The target was 3-hydroxyacyl-ACP dehydratase from Burkholderiales, an enzyme of bacterial fatty acid synthesis.

Target sequence: MHRVELTIRADHPAFAGHFPGDPLLPGVSLLAEVLEAVLDDAVMAAAVGESPRIGAVKFLAPVRPGARLAITLEPGPRGLRFEVREGERVAATGQFEAPAR

The binder was a nanobody (VHH), with this starting sequence: QVQLQESGGGLVQPGGSLRLSCAASGFTIYNYSVSWVRQAPGEGREWVSSILRGTIYIYYADSVKGRFTIARDNVKNTLYLLMDSLKSDDTAVYYCARRVHRENSYSWGQGTQVTVSS

Computed backbone of the complex, before any changes:
Amino acid sequence: MHRVELTIRADHPAFAGHFPGDPLLPGVSLLAEVLEAVLDDAVMAAAVGESPRIGAVKFLAPVRPGARLAITLEPGPRGLRFEVREGERVAATGQFEAPAR
Amino acid sequence: QVQLQESGGGLVQPGGSLRLSCAASGFTIYNYSVSWVRQAPGEGREWVSSILRGTIYIYYADSVKGRFTIARDNVKNTLYLLMDSLKSDDTAVYYCARRVHRENSYSWGQGTQVTVSS
């Protein structure tokens, strides 16, 4: 199990225009932040490869500017499982598939 | 010296197409997450599309999905935005941006103007 902490800055480009007056991080941008955490660890990066594919994902709570997230990564035989938390609240769970051979 | 230089903007009719380029120097584009962001007159910036560093993971804002294509040419060290089915709402200055992951910060180009005349 590998854990990473990340603050989603208010100036994150994906908040721009999504949505005026109610900024929310798009789900695809949250997945990209999880992948950034994956890429910082050589073992985790090898588990997803250069063509990361989403196996399953659930977005359970909104992520807003300034959010402090804890990302937990767990490699397994079918790919890389992840969980994103803001404090006690789970914001997202899912899995990246193992690279194609 | 890290630099991002956008080009390829111009005046185009609705329904037309344009290709924007962002030439990167001072760094290897494959090693950084890169994005297109646009700003219409009198408005804030609006994220358009990104490619994640070291991967082919690509994602788009809903407003451009299906019409715009982001591409990275590692040989030319250049990021592209292929824009089809342009609408007046696409009129903006288009910037490319590099994520500096360790600093959780961004480097920006100077922008290129796209005008879709109605």

The site centred on a target helix bearing acidic E33, E36 and D40 alongside nonpolar V28, A32, L35 and L39. Around it lay a strand with L6 and T7, the stretch from R9 to G17, and a loop with E50, S51 and P52. Residues are numbered sequentially along each chain, without an antibody numbering scheme. None of these nanobodies was made or assayed, and all structures and binding effects are predictions.

## Step 1: H101Y

In the starting binder, H101 of CDR3 rested against target E36 and hydrogen-bonded to D40. With tyrosine there, predicted affinity was much higher, and the variant became the current lead. Y101 lay across target E36, A37 and D40 without that hydrogen bond, while binder Y57 lost touch with target P52. The larger ring probably covered the helix surface more effectively.

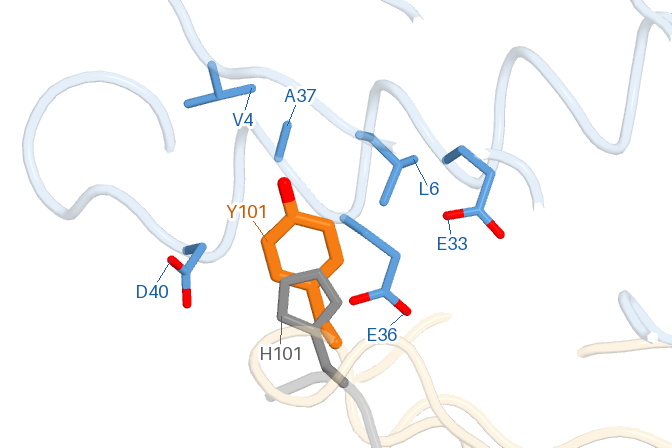
H101Y near target E33, E36, A37 and D40, with the old side chain gray, the new one orange and target residues blue. Here and below, any dashes link polar atoms that lie close in one sampled model; the text counts only contacts that most of the models share.

## Step 2: N104Q

Binder N104, also in CDR3, hydrogen-bonded to the backbone of target T7 and leaned on R9. Predicted binding was improved by glutamine, and the mutation was kept. Q104 had the same partners, but elsewhere binder R99 gained a salt bridge to target E36, and binder Y57 regained target P52. Binder Y106 and W108 lost contacts with target H12 and P13, respectively. The extra methylene may have let CDR3 settle more favorably.

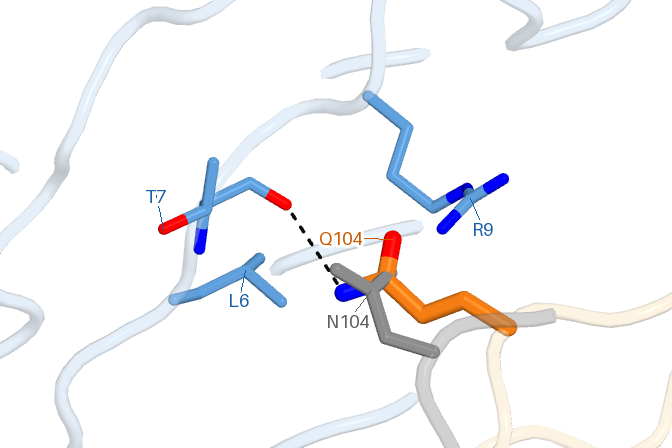
N104Q beside target L6, T7 and R9.

## Step 3: I56T

In CDR2, binder I56 made a backbone-to-backbone hydrogen bond with target E50 and touched S51. Predicted affinity rose with threonine, which joined the current lead. T56 preserved the backbone bond and added a hydrogen bond to target S51, suggesting that a small polar side chain suited this serine better than a hydrocarbon did.

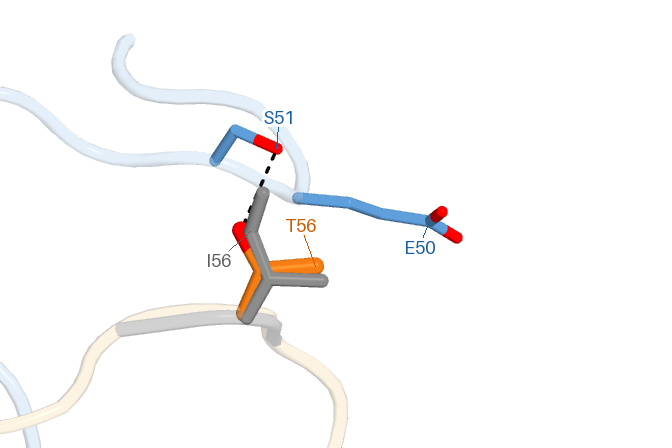
I56T beside target E50 and S51.

## Step 4: Y59M

The ring of binder Y59 in CDR2 covered target V28 and A32. The methionine variant was a poorer predicted binder and was set aside. M59 reached only A32, so a flexible chain seemed a weak substitute for a broad ring on this nonpolar patch.

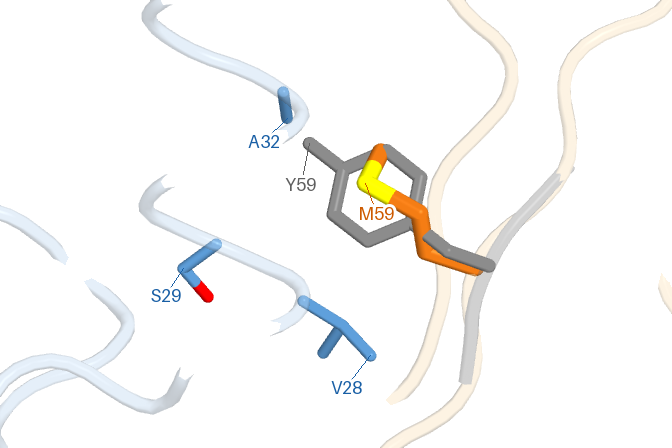
Y59M with target V28, S29 and A32.

## Step 5: R53K

Binder R53 in CDR2 formed salt bridges with target E36 and D40, hydrogen-bonded to the E36 backbone and lay against L39. Predicted affinity fell with lysine, so arginine stayed. K53 held on to D40 and L39 but lost both links to E36. Its single amino group apparently could not span the partners that arginine's guanidinium did.

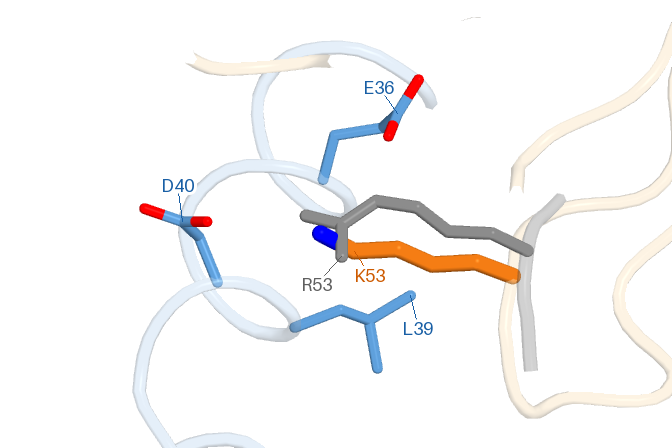
R53K with target E36, L39 and D40.

## Step 6: R102G

In the current lead, R102 of CDR3 sat against target D40 in a salt bridge. Glycine reduced predicted binding and was not kept. G102 had no stable target contact, binder Y101 lost target D40, and binder Q104 lost target T7 and R9. Besides removing a charge pair, glycine may have loosened the loop.

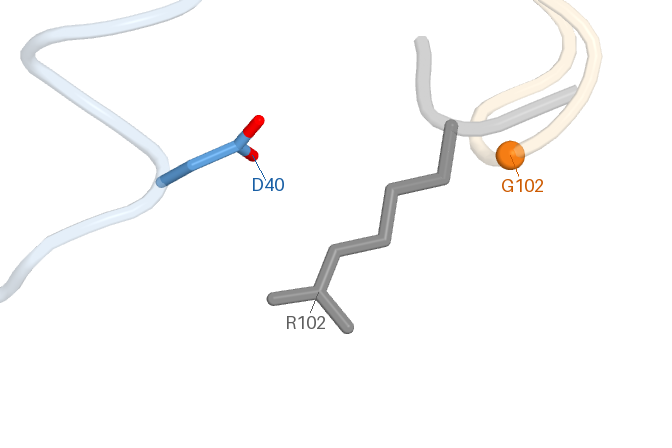
R102G near target D40.

## Step 7: R53F

Phenylalanine replaced binder R53, which engaged target E36, L39 and D40. Predicted affinity was much lower, and the current lead stood. F53 only grazed target L35 and L39, the nanobody shifted on the site, and binder S33 and L52 lost their contacts with target E36. A rigid, uncharged ring probably offered little to the acidic residues and fitted poorly beside them.

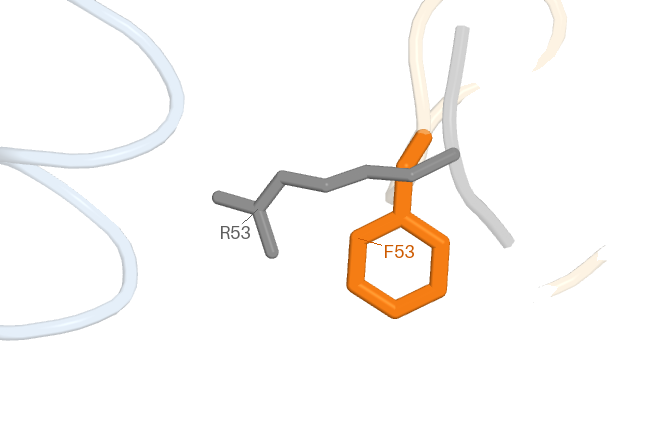
R53F, with the old binder laid onto the new pose and no target residue near enough to draw.

## Step 8: L52Y

Binder L52 in CDR2 nestled against target L35, E36 and L39. Tyrosine made a far poorer predicted binder and was dropped. Y52 touched target A32 and L35, while binder Y59 lost target A32 and binder R99 lost its bridge to target E36. The ring was probably too bulky to fit without disturbing neighboring contacts.

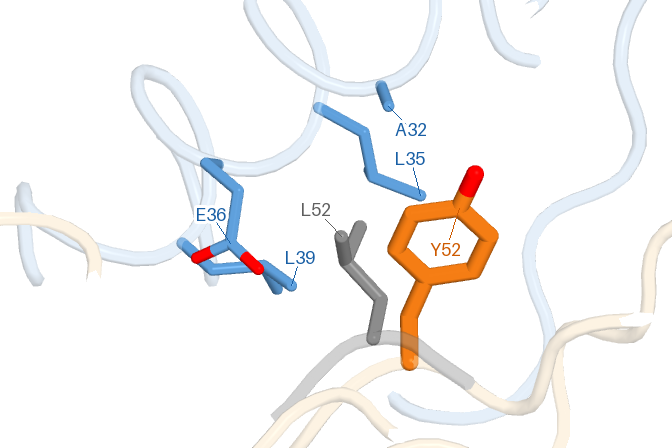
L52Y among target A32, L35, E36 and L39.

## Step 9: R102D

This mutation reversed the charge of binder R102, a salt-bridge partner of target D40. Predicted affinity was lower, and arginine was retained. D102 made no lasting contact with the target. Repulsion may have contributed, although the missing arginine contact could account for both this result and that of glycine.

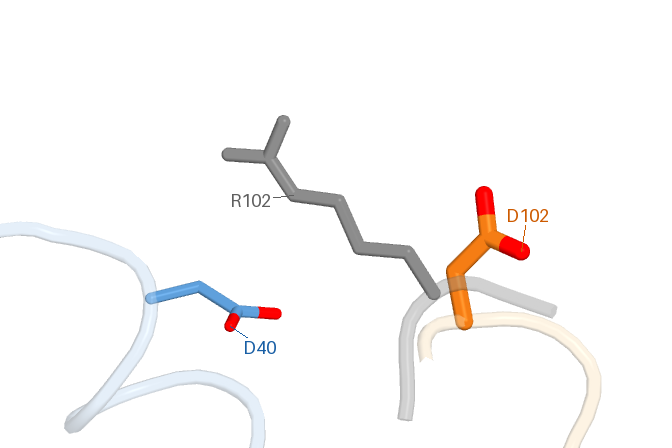
R102D near target D40.

## Step 10: T55S

Binder T55 in CDR2 touched target L39, E50 and P52. With serine, predicted binding was reduced, leaving the current lead as it was. S55 contacted only E50, which suggested that threonine's methyl group supplied the nonpolar contact with L39 and P52.

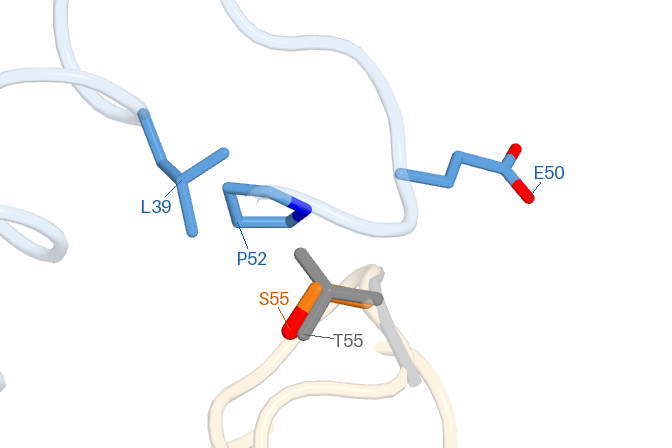
T55S with target L39, E50 and P52.

## Step 11: R53M

Methionine took the place of binder R53, which bridged target E36 and D40 and touched L39. Predicted affinity fell, and the mutation was discarded. M53 lay against target L35 and L39 in an altered binding pose, without the salt bridges, and binder S33 lost its hydrogen bond to target E36. Flexibility may explain why methionine cost less than phenylalanine.

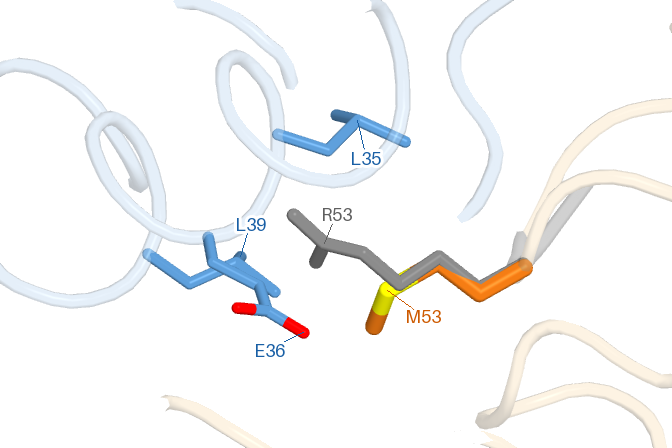
R53M near target L35, E36 and L39, with the old binder laid onto the new pose.

## Step 12: R99S

Binder R99 in CDR3 formed salt bridges with target E33 and E36. Predicted affinity fell sharply with serine, so R99 remained. S99 had no persistent target contact, presumably because it was too short to reach the carboxylates and had no charge to attract them.

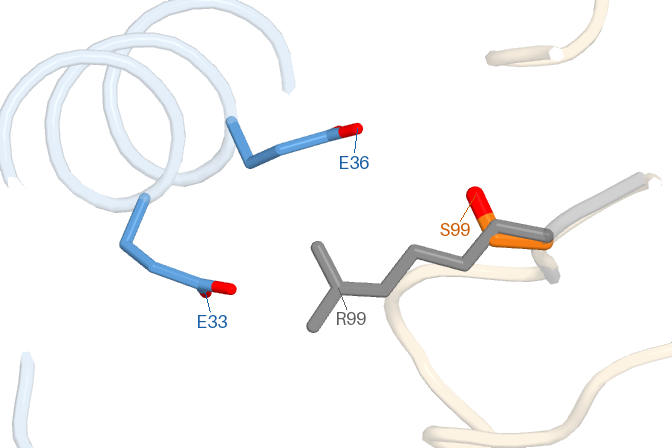
R99S with target E33 and E36.

## Step 13: R99Y

Binder R99, paired with target E33 and E36, was next changed to tyrosine. The variant was a much poorer predicted binder and was not carried forward. Y99 touched and hydrogen-bonded to E33, but the nanobody moved, and binder S33 lost its bond to target E36. Together with serine, this suggested that the position needed positive charge as well as reach.

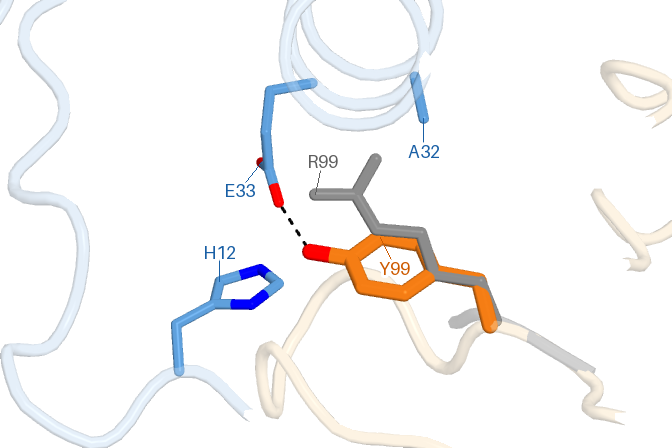
R99Y near target H12, A32 and E33, with the old binder laid onto the new pose.

## Step 14: T55R

Arginine replaced binder T55 where it met target L39, E50 and P52. Predicted binding was greatly reduced, and threonine stayed. R55 kept those contacts and added hydrogen bonds to the backbones of target A45 and G49. However, binder R53 lost its bridge to target D40, and binder T56 its bond to target S51. Accommodating the long side chain probably cost more than the new bonds returned.

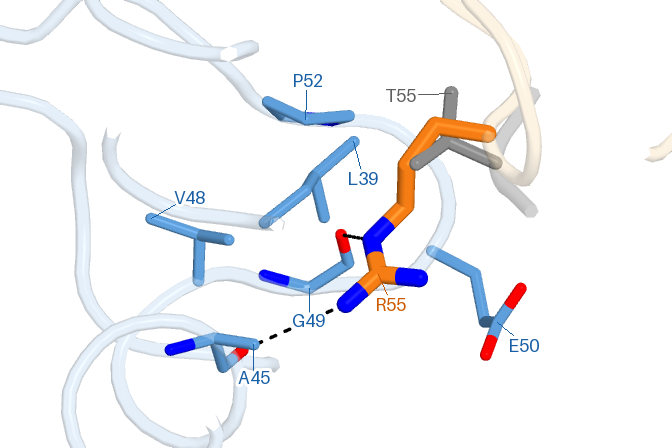
T55R among target L39, A45, G49, E50 and P52.

## Step 15: G54K

Binder G54 in CDR2 only brushed target E50. Predicted binding was essentially unchanged with lysine, and the current lead kept glycine. K54 also made only marginal contact with E50, so the added charge seemed to find no firm partner.

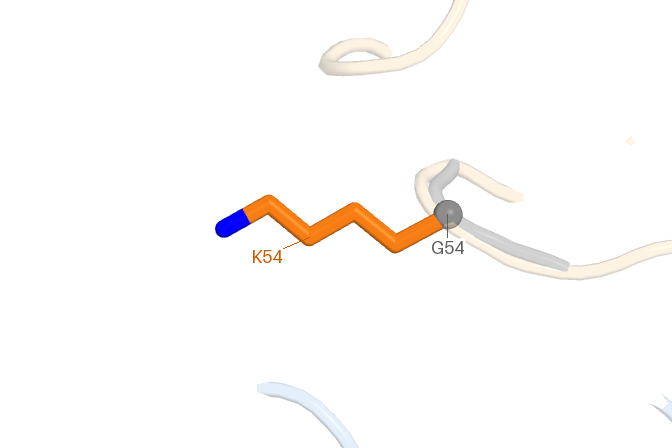
G54K, with no target residue near enough to draw.

## Step 16: Y59R

Binder Y59, resting on target V28 and A32, was exchanged for arginine. Predicted affinity was lower, and the mutation was left out. R59 still touched both residues, but binder W47 lost target V28, binder Y57 lost target P52, and binder R53 lost its bridge to target D40. As with methionine, a flexible chain appeared to support this interface less well than the ring.

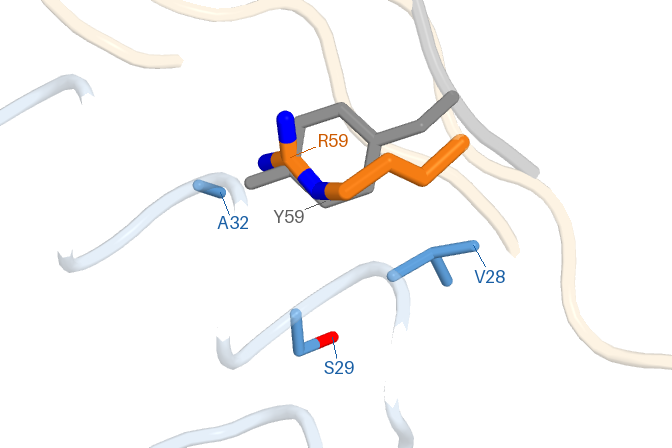
Y59R with target V28, S29 and A32.

## Step 17: Y101W

In the current lead, Y101 lay against target E36 and D40. Tryptophan left predicted affinity about the same, so tyrosine was retained. W101 additionally reached target L6 and A37 and hydrogen-bonded to E33, while binder Q104 lost its bond to the target T7 backbone. The gains and the loss may have offset each other.

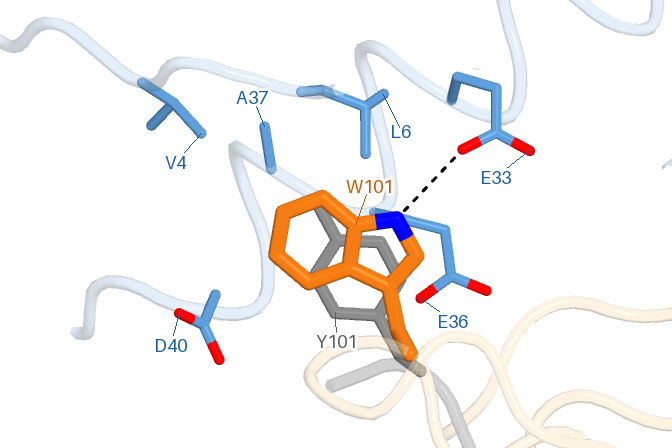
Y101W among target L6, E33, E36, A37 and D40.

## Step 18: Y101E

Glutamate replaced binder Y101 over target E36 and D40. This gave a poorer predicted binder, and the current lead held. E101 formed no steady contact with the target. It lacked the ring's flat surface, and the nearby acidic residues probably repelled it.

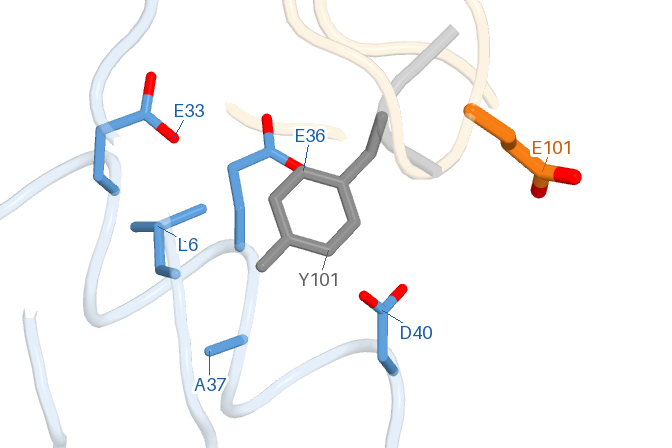
Y101E among target L6, E33, E36, A37 and D40.

## Step 19: L52R

Binder L52, seated against target L35, E36 and L39, was changed to arginine. Predicted affinity fell steeply, and leucine was kept. The complex could not be modelled with confidence, so no contacts explained the result. As with tyrosine, the side chain may have been too large for the space.

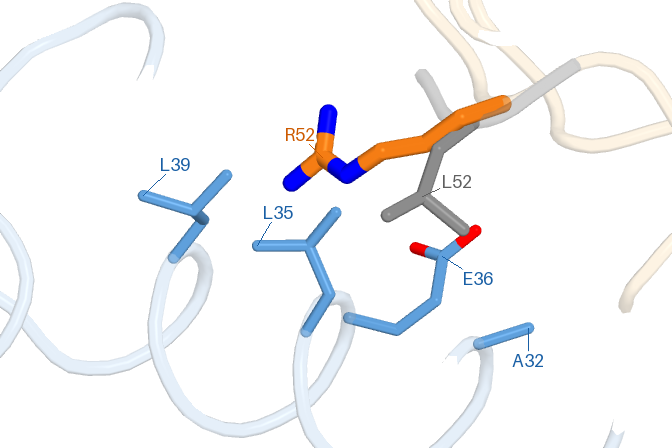
L52R with target A32, L35, E36 and L39.

## The resulting design

The best design carried H101Y, N104Q and I56T. Its predicted affinity was much higher than that of the starting nanobody, and its interface was modelled with confidence.

Final sequence: QVQLQESGGGLVQPGGSLRLSCAASGFTIYNYSVSWVRQAPGEGREWVSSILRGTTYIYYADSVKGRFTIARDNVKNTLYLLMDSLKSDDTAVYYCARRVYREQSYSWGQGTQVTVSS

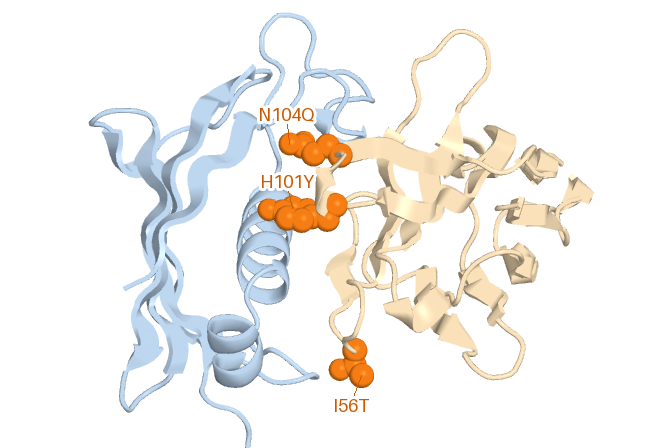
The final complex, with the target pale blue, the binder pale orange and the side chains that differ from the start as orange spheres.

## What the predictions favored

The predictions favored arginines facing the target's acidic helix: binder R53 at target E36 and D40, binder R99 at target E33 and E36, and binder R102 at target D40. Every replacement tried at these positions reduced predicted binding, even lysine at 53. Placement seemed to matter more than net charge, since lysine at binder position 54 brought no gain.

Around these salt bridges, the preferred binder residues were a compact, nonpolar leucine at 52, threonine with its methyl group at 55, an aromatic ring at 59, and tyrosine or tryptophan at 101. At the edges, polar side chains were favored: threonine at 56 bonding to target S51, and glutamine at 104 bonding to the target T7 backbone. Binder S33, W47, Y57 and Y106 also contacted the target but were not varied.

By these predictions, the changes to avoid in the binder were bulky residues at 52 or 55, acidic residues at 101 or 102, and loss of any of those arginines, especially removing R99 or putting phenylalanine at 53. Extra contacts at one position did not assure higher predicted affinity when established bonds were lost elsewhere.